# Fitting a minibinder to a bacterial toxin

An exposed tyrosine marks this site on a Hyphomicrobiales toxin, in a loop beside a sheet and a charged helix. The binder has 83 residues. All structures and outcomes here are computed predictions, untested by experiment.

Target: MLVNITGDSLSLHGFEWDELKRSVNVQKHGIDFTDAIRVFEDDRAISVRTYSGSDSVRWVTVGLVDGRLVAVIHAQRNDRTRIISARAARNEEHKVYGPP

Starting binder: MSEREAYEYLIDQVEREAEKYRTELTDEVLALLREKAEGDGDVDEEEFERRMERVMRKMEKEPALALILMMVRHFLDMMEDDD

Predicted starting complex, target first:
Amino acid sequence: MLVNITGDSLSLHGFEWDELKRSVNVQKHGIDFTDAIRVFEDDRAISVRTYSGSDSVRWVTVGLVDGRLVAVIHAQRNDRTRIISARAARNEEHKVYGPP
Amino acid sequence: MSEREAYEYLIDQVEREAEKYRTELTDEVLALLREKAEGDGDVDEEEFERRMERVMRKMEKEPALALILMMVRHFLDMMEDDD
Repeated sequence: MLVNITGDSLSLHGFEWDELKRSVNVQKHGIDFTDAIRVFEDDRAISVRTYSGSDSVRWVTVGLVDGRLVAVIHAQRNDRTRIISARAARNEEHKVYGPP
Repeated sequence: MSEREAYEYLIDQVEREAEKYRTELTDEVLALLREKAEGDGDVDEEEFERRMERVMRKMEKEPALALILMMVRHFLDMMEDDD
């Protein structure tokens, strides 16, 4: 089941995710999707688009969340952004983003 | 979109970025991607992974190639996780 955030963490219109994946992401990466979406508030965020072969376009967006460089994997579906996973940025992603 | 088409999309993106800073490493990664895209199942997957890993480890040492490395690694992650 996809979850739209409305009224829970100050409605962030247009975001959705699978709640099981959210839980797994916290366990695996220590990053909650409700925090990860703040990457889209970073005016310096860098986004790279690719295809997964399943007719889905995937993005990685790298930006600061609470002073930490985070990579958020997401898909765009109509007017919504589906959050798929979120992790700490890799070394090359730090280099692409540059100094804060 | 087919696997071949996904690889062709990545190849186009990498070619455009490589025009800014062309090296033997960018040529090598493009050759590997093309072999995979054109192989139609005849590509030795284990050999491809070894060769690509070797190229990517070398790219990690070149700051100018960070964006290309990000593109390629992100793509390969998606082919493994979201199919």

Each step changes the baseline, the best design so far.

## M1P/D83Y

Q: What follows from changing both ends of the binder?

A: The pair is predicted to be neutral, so the baseline stays. Pro1 rests on target Tyr51 as Met1 did, but loses a backbone hydrogen bond to target Asp55. Neither Asp83 nor Tyr83 makes a steady contact.

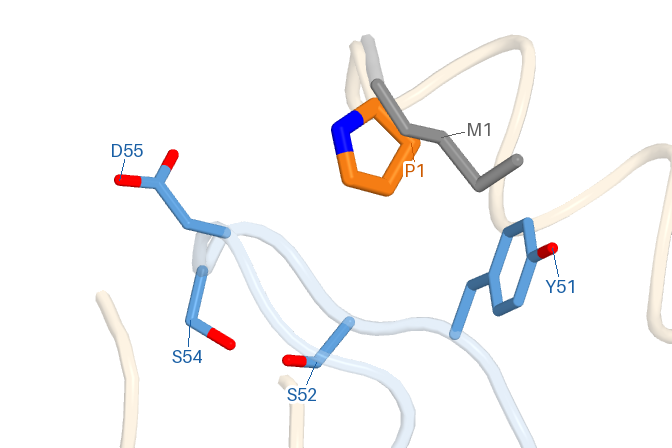
M1P near target Tyr51 and Asp55, with the old side chain gray, the new one orange and target residues blue. In every panel, a dashed line is a polar contact in that particular model; the text follows the consensus of the predictions, so the two can differ.

## Y9H/A66R

Q: How do these changes in helices 1 and 4 fare?

A: They are predicted to be strongly deleterious, leaving no reliable binding arrangement. Tyr9 lay against target Tyr51, and Ala66 against target Glu92 and Lys95. Arginine may crowd alanine's spot, though either change could be responsible.

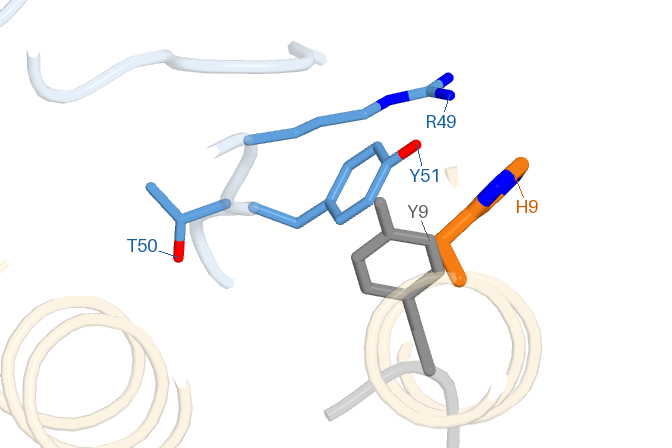
Y9H near target Arg49, Thr50 and Tyr51.

## Y9Q/P63D

Q: What do glutamine and aspartate bring?

A: Affinity is expected to fall. Asp63 forms a salt bridge with target Lys95, which Pro63 only grazed, but Gln9 gives up tyrosine's packing on target Tyr51. That loss may outweigh the new charge pair.

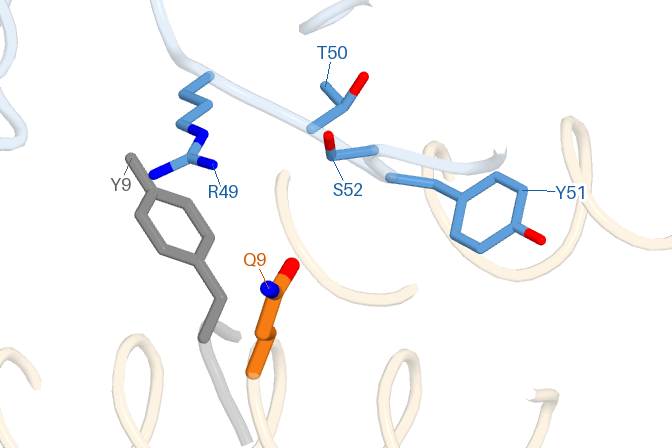
Y9Q near target Arg49, Tyr51 and Ser52.

## E60L/M79Y

Q: What about leucine in helix 3 and tyrosine in helix 4?

A: Together they are predicted to destabilize the complex greatly. Leu60 keeps a backbone bond to target Lys95 and adds target Asn91, while Tyr79 trades target Ser52 for Gly53. Binder Ala66 leaves target Glu92 and binder His74 leaves target Thr50, suggesting that helix 4 sits less well.

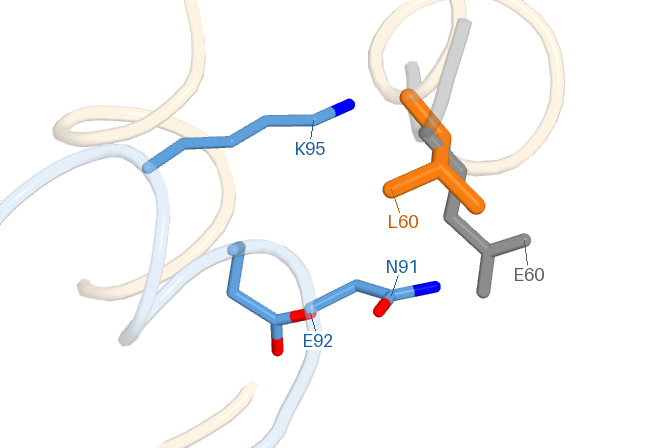
E60L near target Asn91, Glu92 and Lys95.

## A6K/M78S

Q: What happens when one side chain grows and another shrinks?

A: The pair is predicted to be beneficial and becomes the baseline. Ala6 hardly reached the target; Lys6 packs on its Tyr51, pairs with Asp55 and hydrogen-bonds to the Ser52 and Gly53 backbone. Ser78 loses methionine's contacts with target Thr50 and Ile73 but gains a backbone bond to Gly53. Binder His74 also gains a bond to the target's Val60 backbone. Both changes may help the loop settle against the binder.

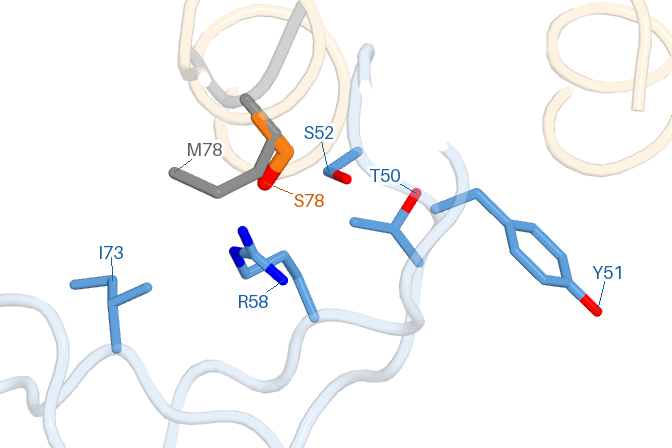
M78S near target Thr50, Ser52, Arg58 and Ile73.

## E60H/S78H

Q: How does a pair of histidines perform?

A: A large drop in affinity is expected. His60, previously an unengaged glutamate, reaches target Asn91 and Lys95. His78 loses serine's bond to target Gly53, and binder His74 lets go of target Val48 and Arg58. A ring at 78 may fit poorly here.

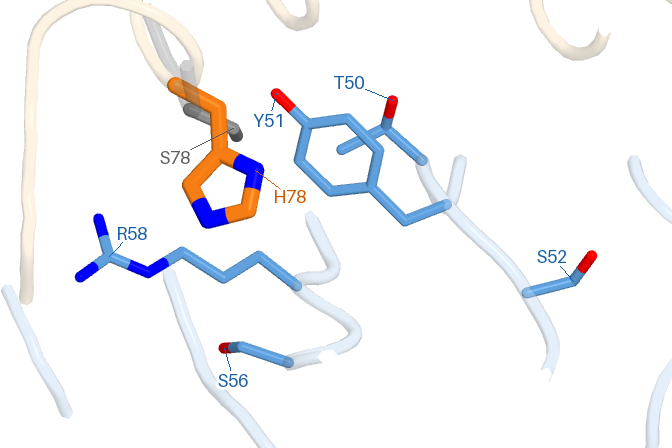
S78H near target Thr50, Tyr51, Ser52 and Arg58.

## P63A/D83Q

Q: What comes of changing these loop residues?

A: The model predicts severe destabilization, with no dependable placement of the binder. Pro63 had packed on target Lys95, and Asp83 had paired with target Lys21, Arg58 and Arg77. Losing proline's rigidity or aspartate's charge could contribute.

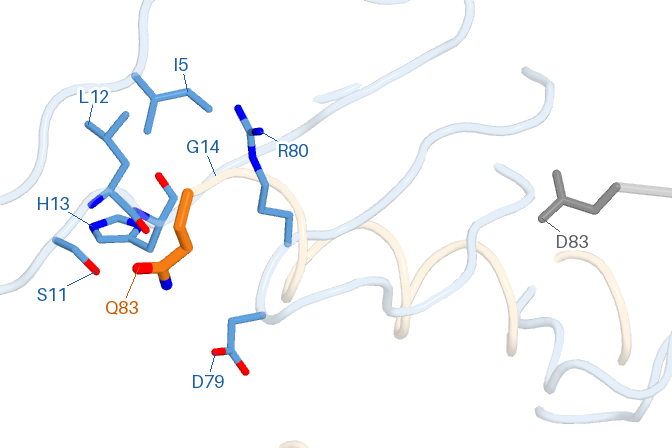
D83Q laid onto the earlier design's pose, near target Ile5, His13 and Arg80.

## K6R/E60R

Q: What is the effect of two arginines?

A: Affinity is expected to stay about level, and the baseline stands. Arg6 preserves lysine's contacts with target Tyr51, Ser52 and Asp55, so another long, positive side chain seems acceptable. Arg60 adds a backbone bond to target Lys95.

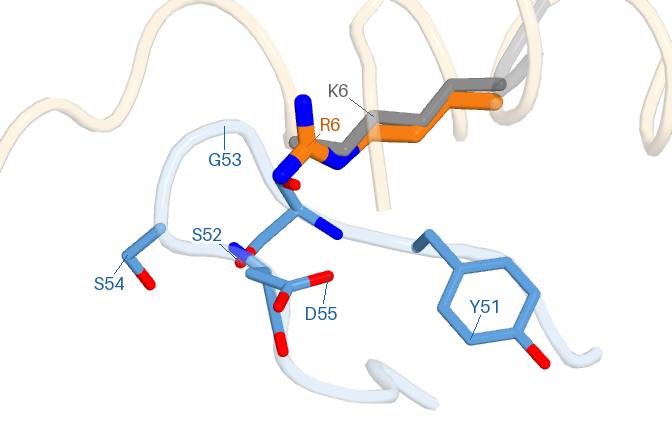
K6R near target Tyr51, Ser52, Gly53 and Asp55.

## K6N/F75H

Q: How do asparagine and histidine compare with the baseline?

A: They are predicted to be deleterious. Asn6 still touches target Tyr51 but loses the salt bridge and loop hydrogen bonds, probably for lack of reach and charge. His75 bonds to target Thr50, which Phe75 only brushed, while binder Ser78 loses its bond to target Gly53.

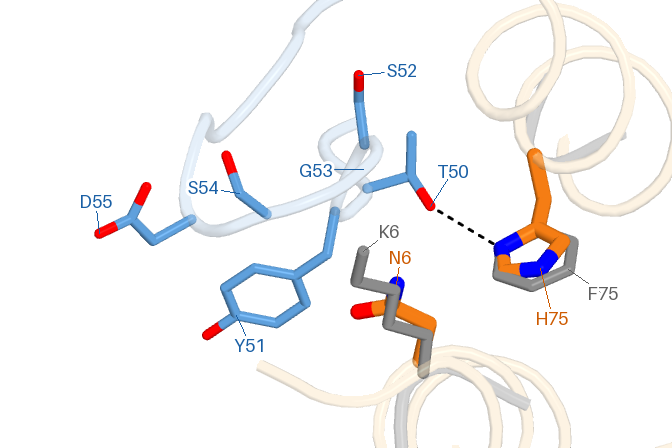
K6N/F75H near target Thr50, Tyr51, Ser52 and Asp55.

## R73E/S78Q

Q: What does a charge reversal do alongside a longer polar residue?

A: It is expected to reduce affinity. Arg73 paired with target Glu92; Glu73 pairs with target Arg90 instead, but sits near Glu92's like charge. Gln78 keeps the bond to target Gly53 and adds one to Arg58, yet binder His74 loses Arg58 and Val48. Repulsion or crowding could be the cost.

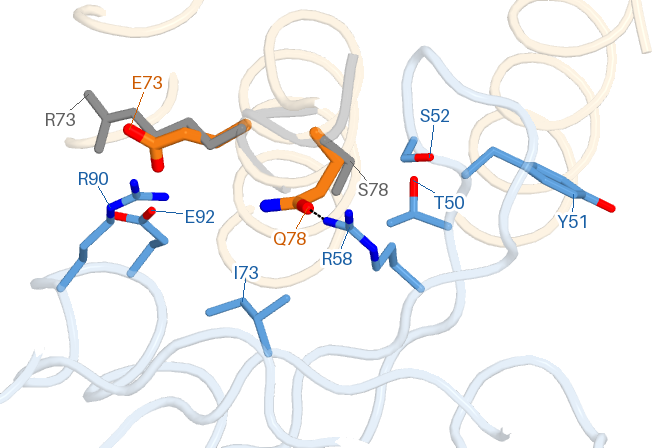
R73E/S78Q near target Thr50, Arg58, Arg90 and Glu92.

## K6H/A66V

Q: What results from histidine at 6 and valine at 66?

A: The prediction is strongly deleterious, and the binder's position becomes uncertain. Histidine probably cannot reproduce lysine's reach to target Asp55, and branched valine may not fit against target Glu92 and Lys95.

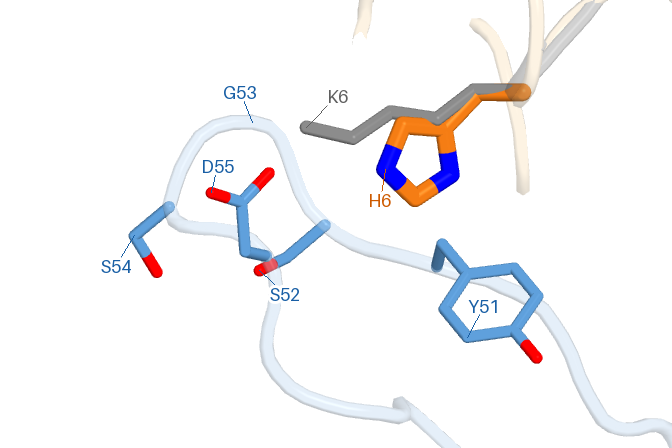
K6H laid onto the earlier design's pose, near target Tyr51, Ser52 and Asp55.

## M70A/R73P

Q: How does helix 4 respond to alanine and proline?

A: The complex is predicted to be greatly destabilized, with no credible pose. Met70 covered target Val48, Glu93 and Val96, a span too wide for alanine. Proline removes the charge that paired with target Glu92 and may kink the helix.

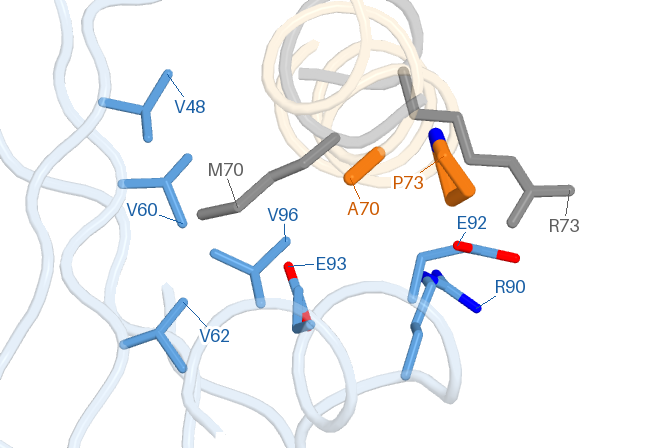
M70A/R73P near target Val48, Glu92, Glu93 and Val96.

## L69N/D77N

Q: What do two asparagines do in helix 4?

A: They are expected to reduce affinity sharply. Asn69 hydrogen-bonds to target Glu92 where leucine packed, and uncharged Asn77 loses aspartate's salt bridge with target Arg90. The binder shifts, and its Lys6 loses its bonds to the target loop's backbone.

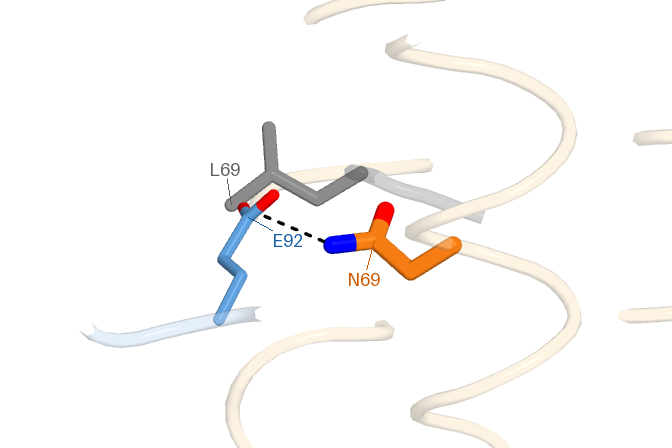
L69N beside target Glu92.

## M1P/D83Y

Q: What do these terminal changes do on the present baseline?

A: They are predicted to stabilize the complex and are carried forward. Pro1 keeps methionine's contact with target Tyr51. Tyr83 exchanges aspartate's salt bridges for packing on target Ile73, Ile84 and Ser85. The pair was neutral before A6K/M78S, which may have brought the tail within reach of this largely hydrophobic patch.

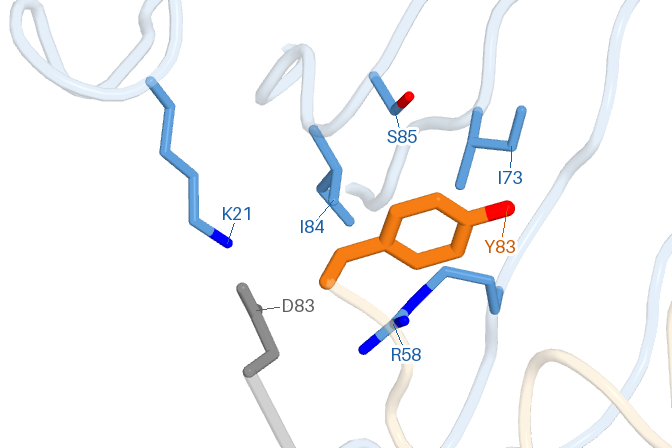
D83Y with the old binder laid onto the new pose, near target Lys21, Ile73, Ile84 and Ser85.

## K6M/D77Q

Q: What follows when two charged residues become uncharged?

A: The model expects a steep loss of affinity. Met6 packs on target Tyr51 but cannot make lysine's hydrogen bond to the Ser52 backbone. Gln77 loses the salt bridge to target Arg90 and finds no steady partner, again suggesting that charge matters there.

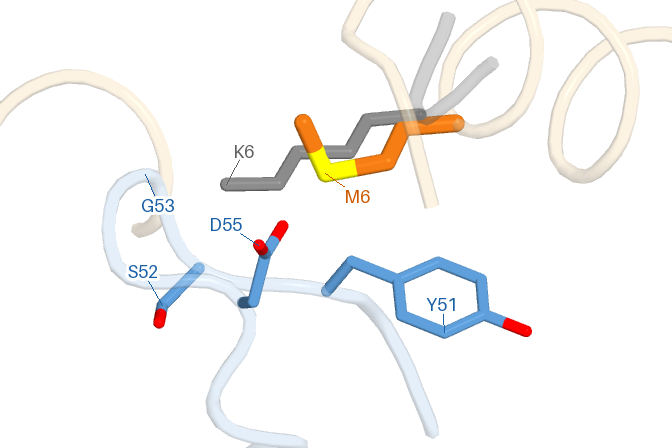
K6M near target Tyr51, Ser52 and Asp55.

## M70A/F75R

Q: How does alanine at 70 fare with arginine at 75?

A: This pair is predicted to be highly deleterious, and no trustworthy pose emerges. Phe75 only skimmed the target, whereas Met70 packed on its Ile46, Val48, Glu93 and Val96. Losing methionine is the likelier cause, although M70A is never tested alone.

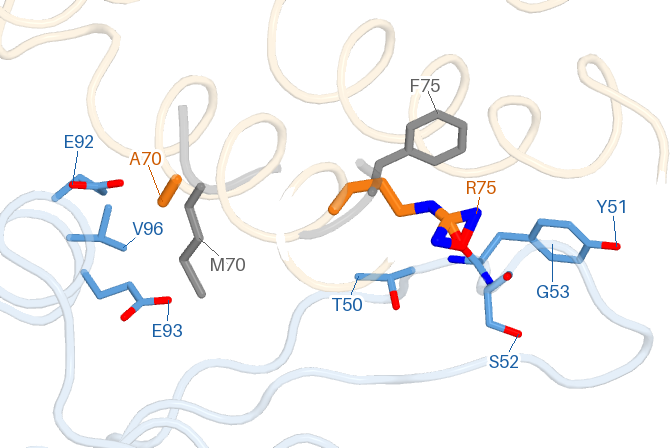
M70A/F75R near target Thr50, Tyr51, Glu93 and Val96.

## P1E/Q13L

Q: What about glutamate at the start and leucine in helix 1?

A: Marked destabilization is predicted. Glu1 keeps proline's packing on target Tyr51 and adds a hydrogen bond, and Leu13 reaches target Thr6 where glutamine had no partner. Binder His74 loses target Val48 and Arg58, for reasons the new contacts do not explain.

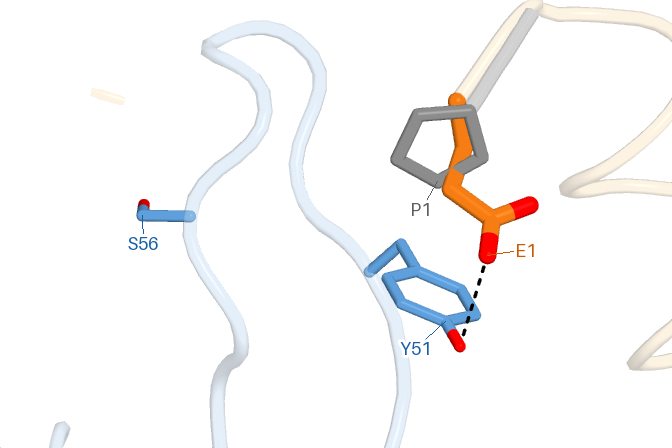
P1E near target Tyr51 and Ser56.

## Q13Y/H74Y

Q: What is the effect of two tyrosines?

A: Affinity is expected to drop substantially. Position 13 still makes no steady contact. His74 lay across the target's sheet, bonding to the Arg58 and Val60 backbone. Tyr74 keeps packing on Val48 and Val60 but bonds to Glu93 instead, suggesting that the larger ring cannot take histidine's place.

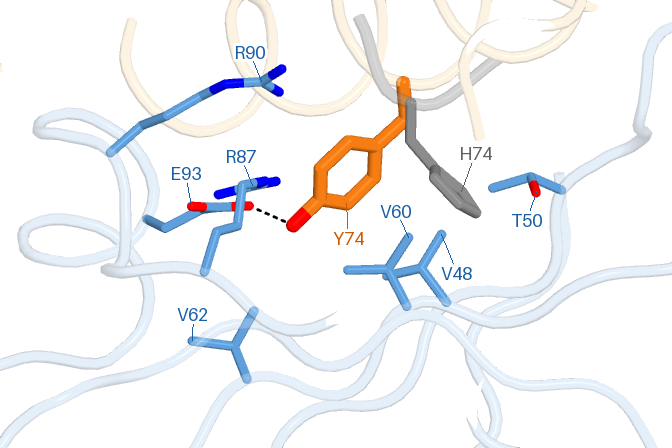
H74Y near target Val48, Thr50, Val60 and Glu93.

## The resulting design

The best design carries M1P/A6K/M78S/D83Y. It is predicted to bind better than the start, with a confidently modelled interface.

Final binder: PSEREKYEYLIDQVEREAEKYRTELTDEVLALLREKAEGDGDVDEEEFERRMERVMRKMEKEPALALILMMVRHFLDSMEDDY

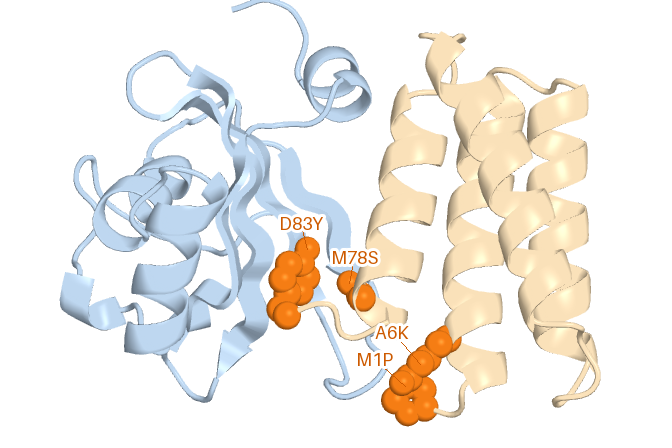
The final complex, with the target pale blue, the binder pale orange and side chains that differ from the start as orange spheres.

## What this target wants

The predictions favor a binder whose helix 4 carries the interface. Met70 supplies a long hydrophobic side chain for target Ile46, Val48 and Val96, and His74 a compact polar ring for the sheet's backbone. Positive Arg73 and negative Asp77 complement target Glu92 and Arg90. Small Ala66, nonpolar Leu67 and Leu69, and Pro63 lie along the target's helix.

At the target's Tyr51 loop, the predictions favor lysine or arginine at binder position 6, tyrosine at 9 and a small serine at 78. In that setting, Pro1 with an aromatic Tyr83 is preferred.

Because changes came in pairs, individual effects remain inferences. The results argue against enlarging 66 or 74, shrinking 70, placing proline within helix 4, and removing the charge at 6 or 77. New contacts elsewhere often coincide with a weaker predicted complex when His74 loses its hold on the sheet.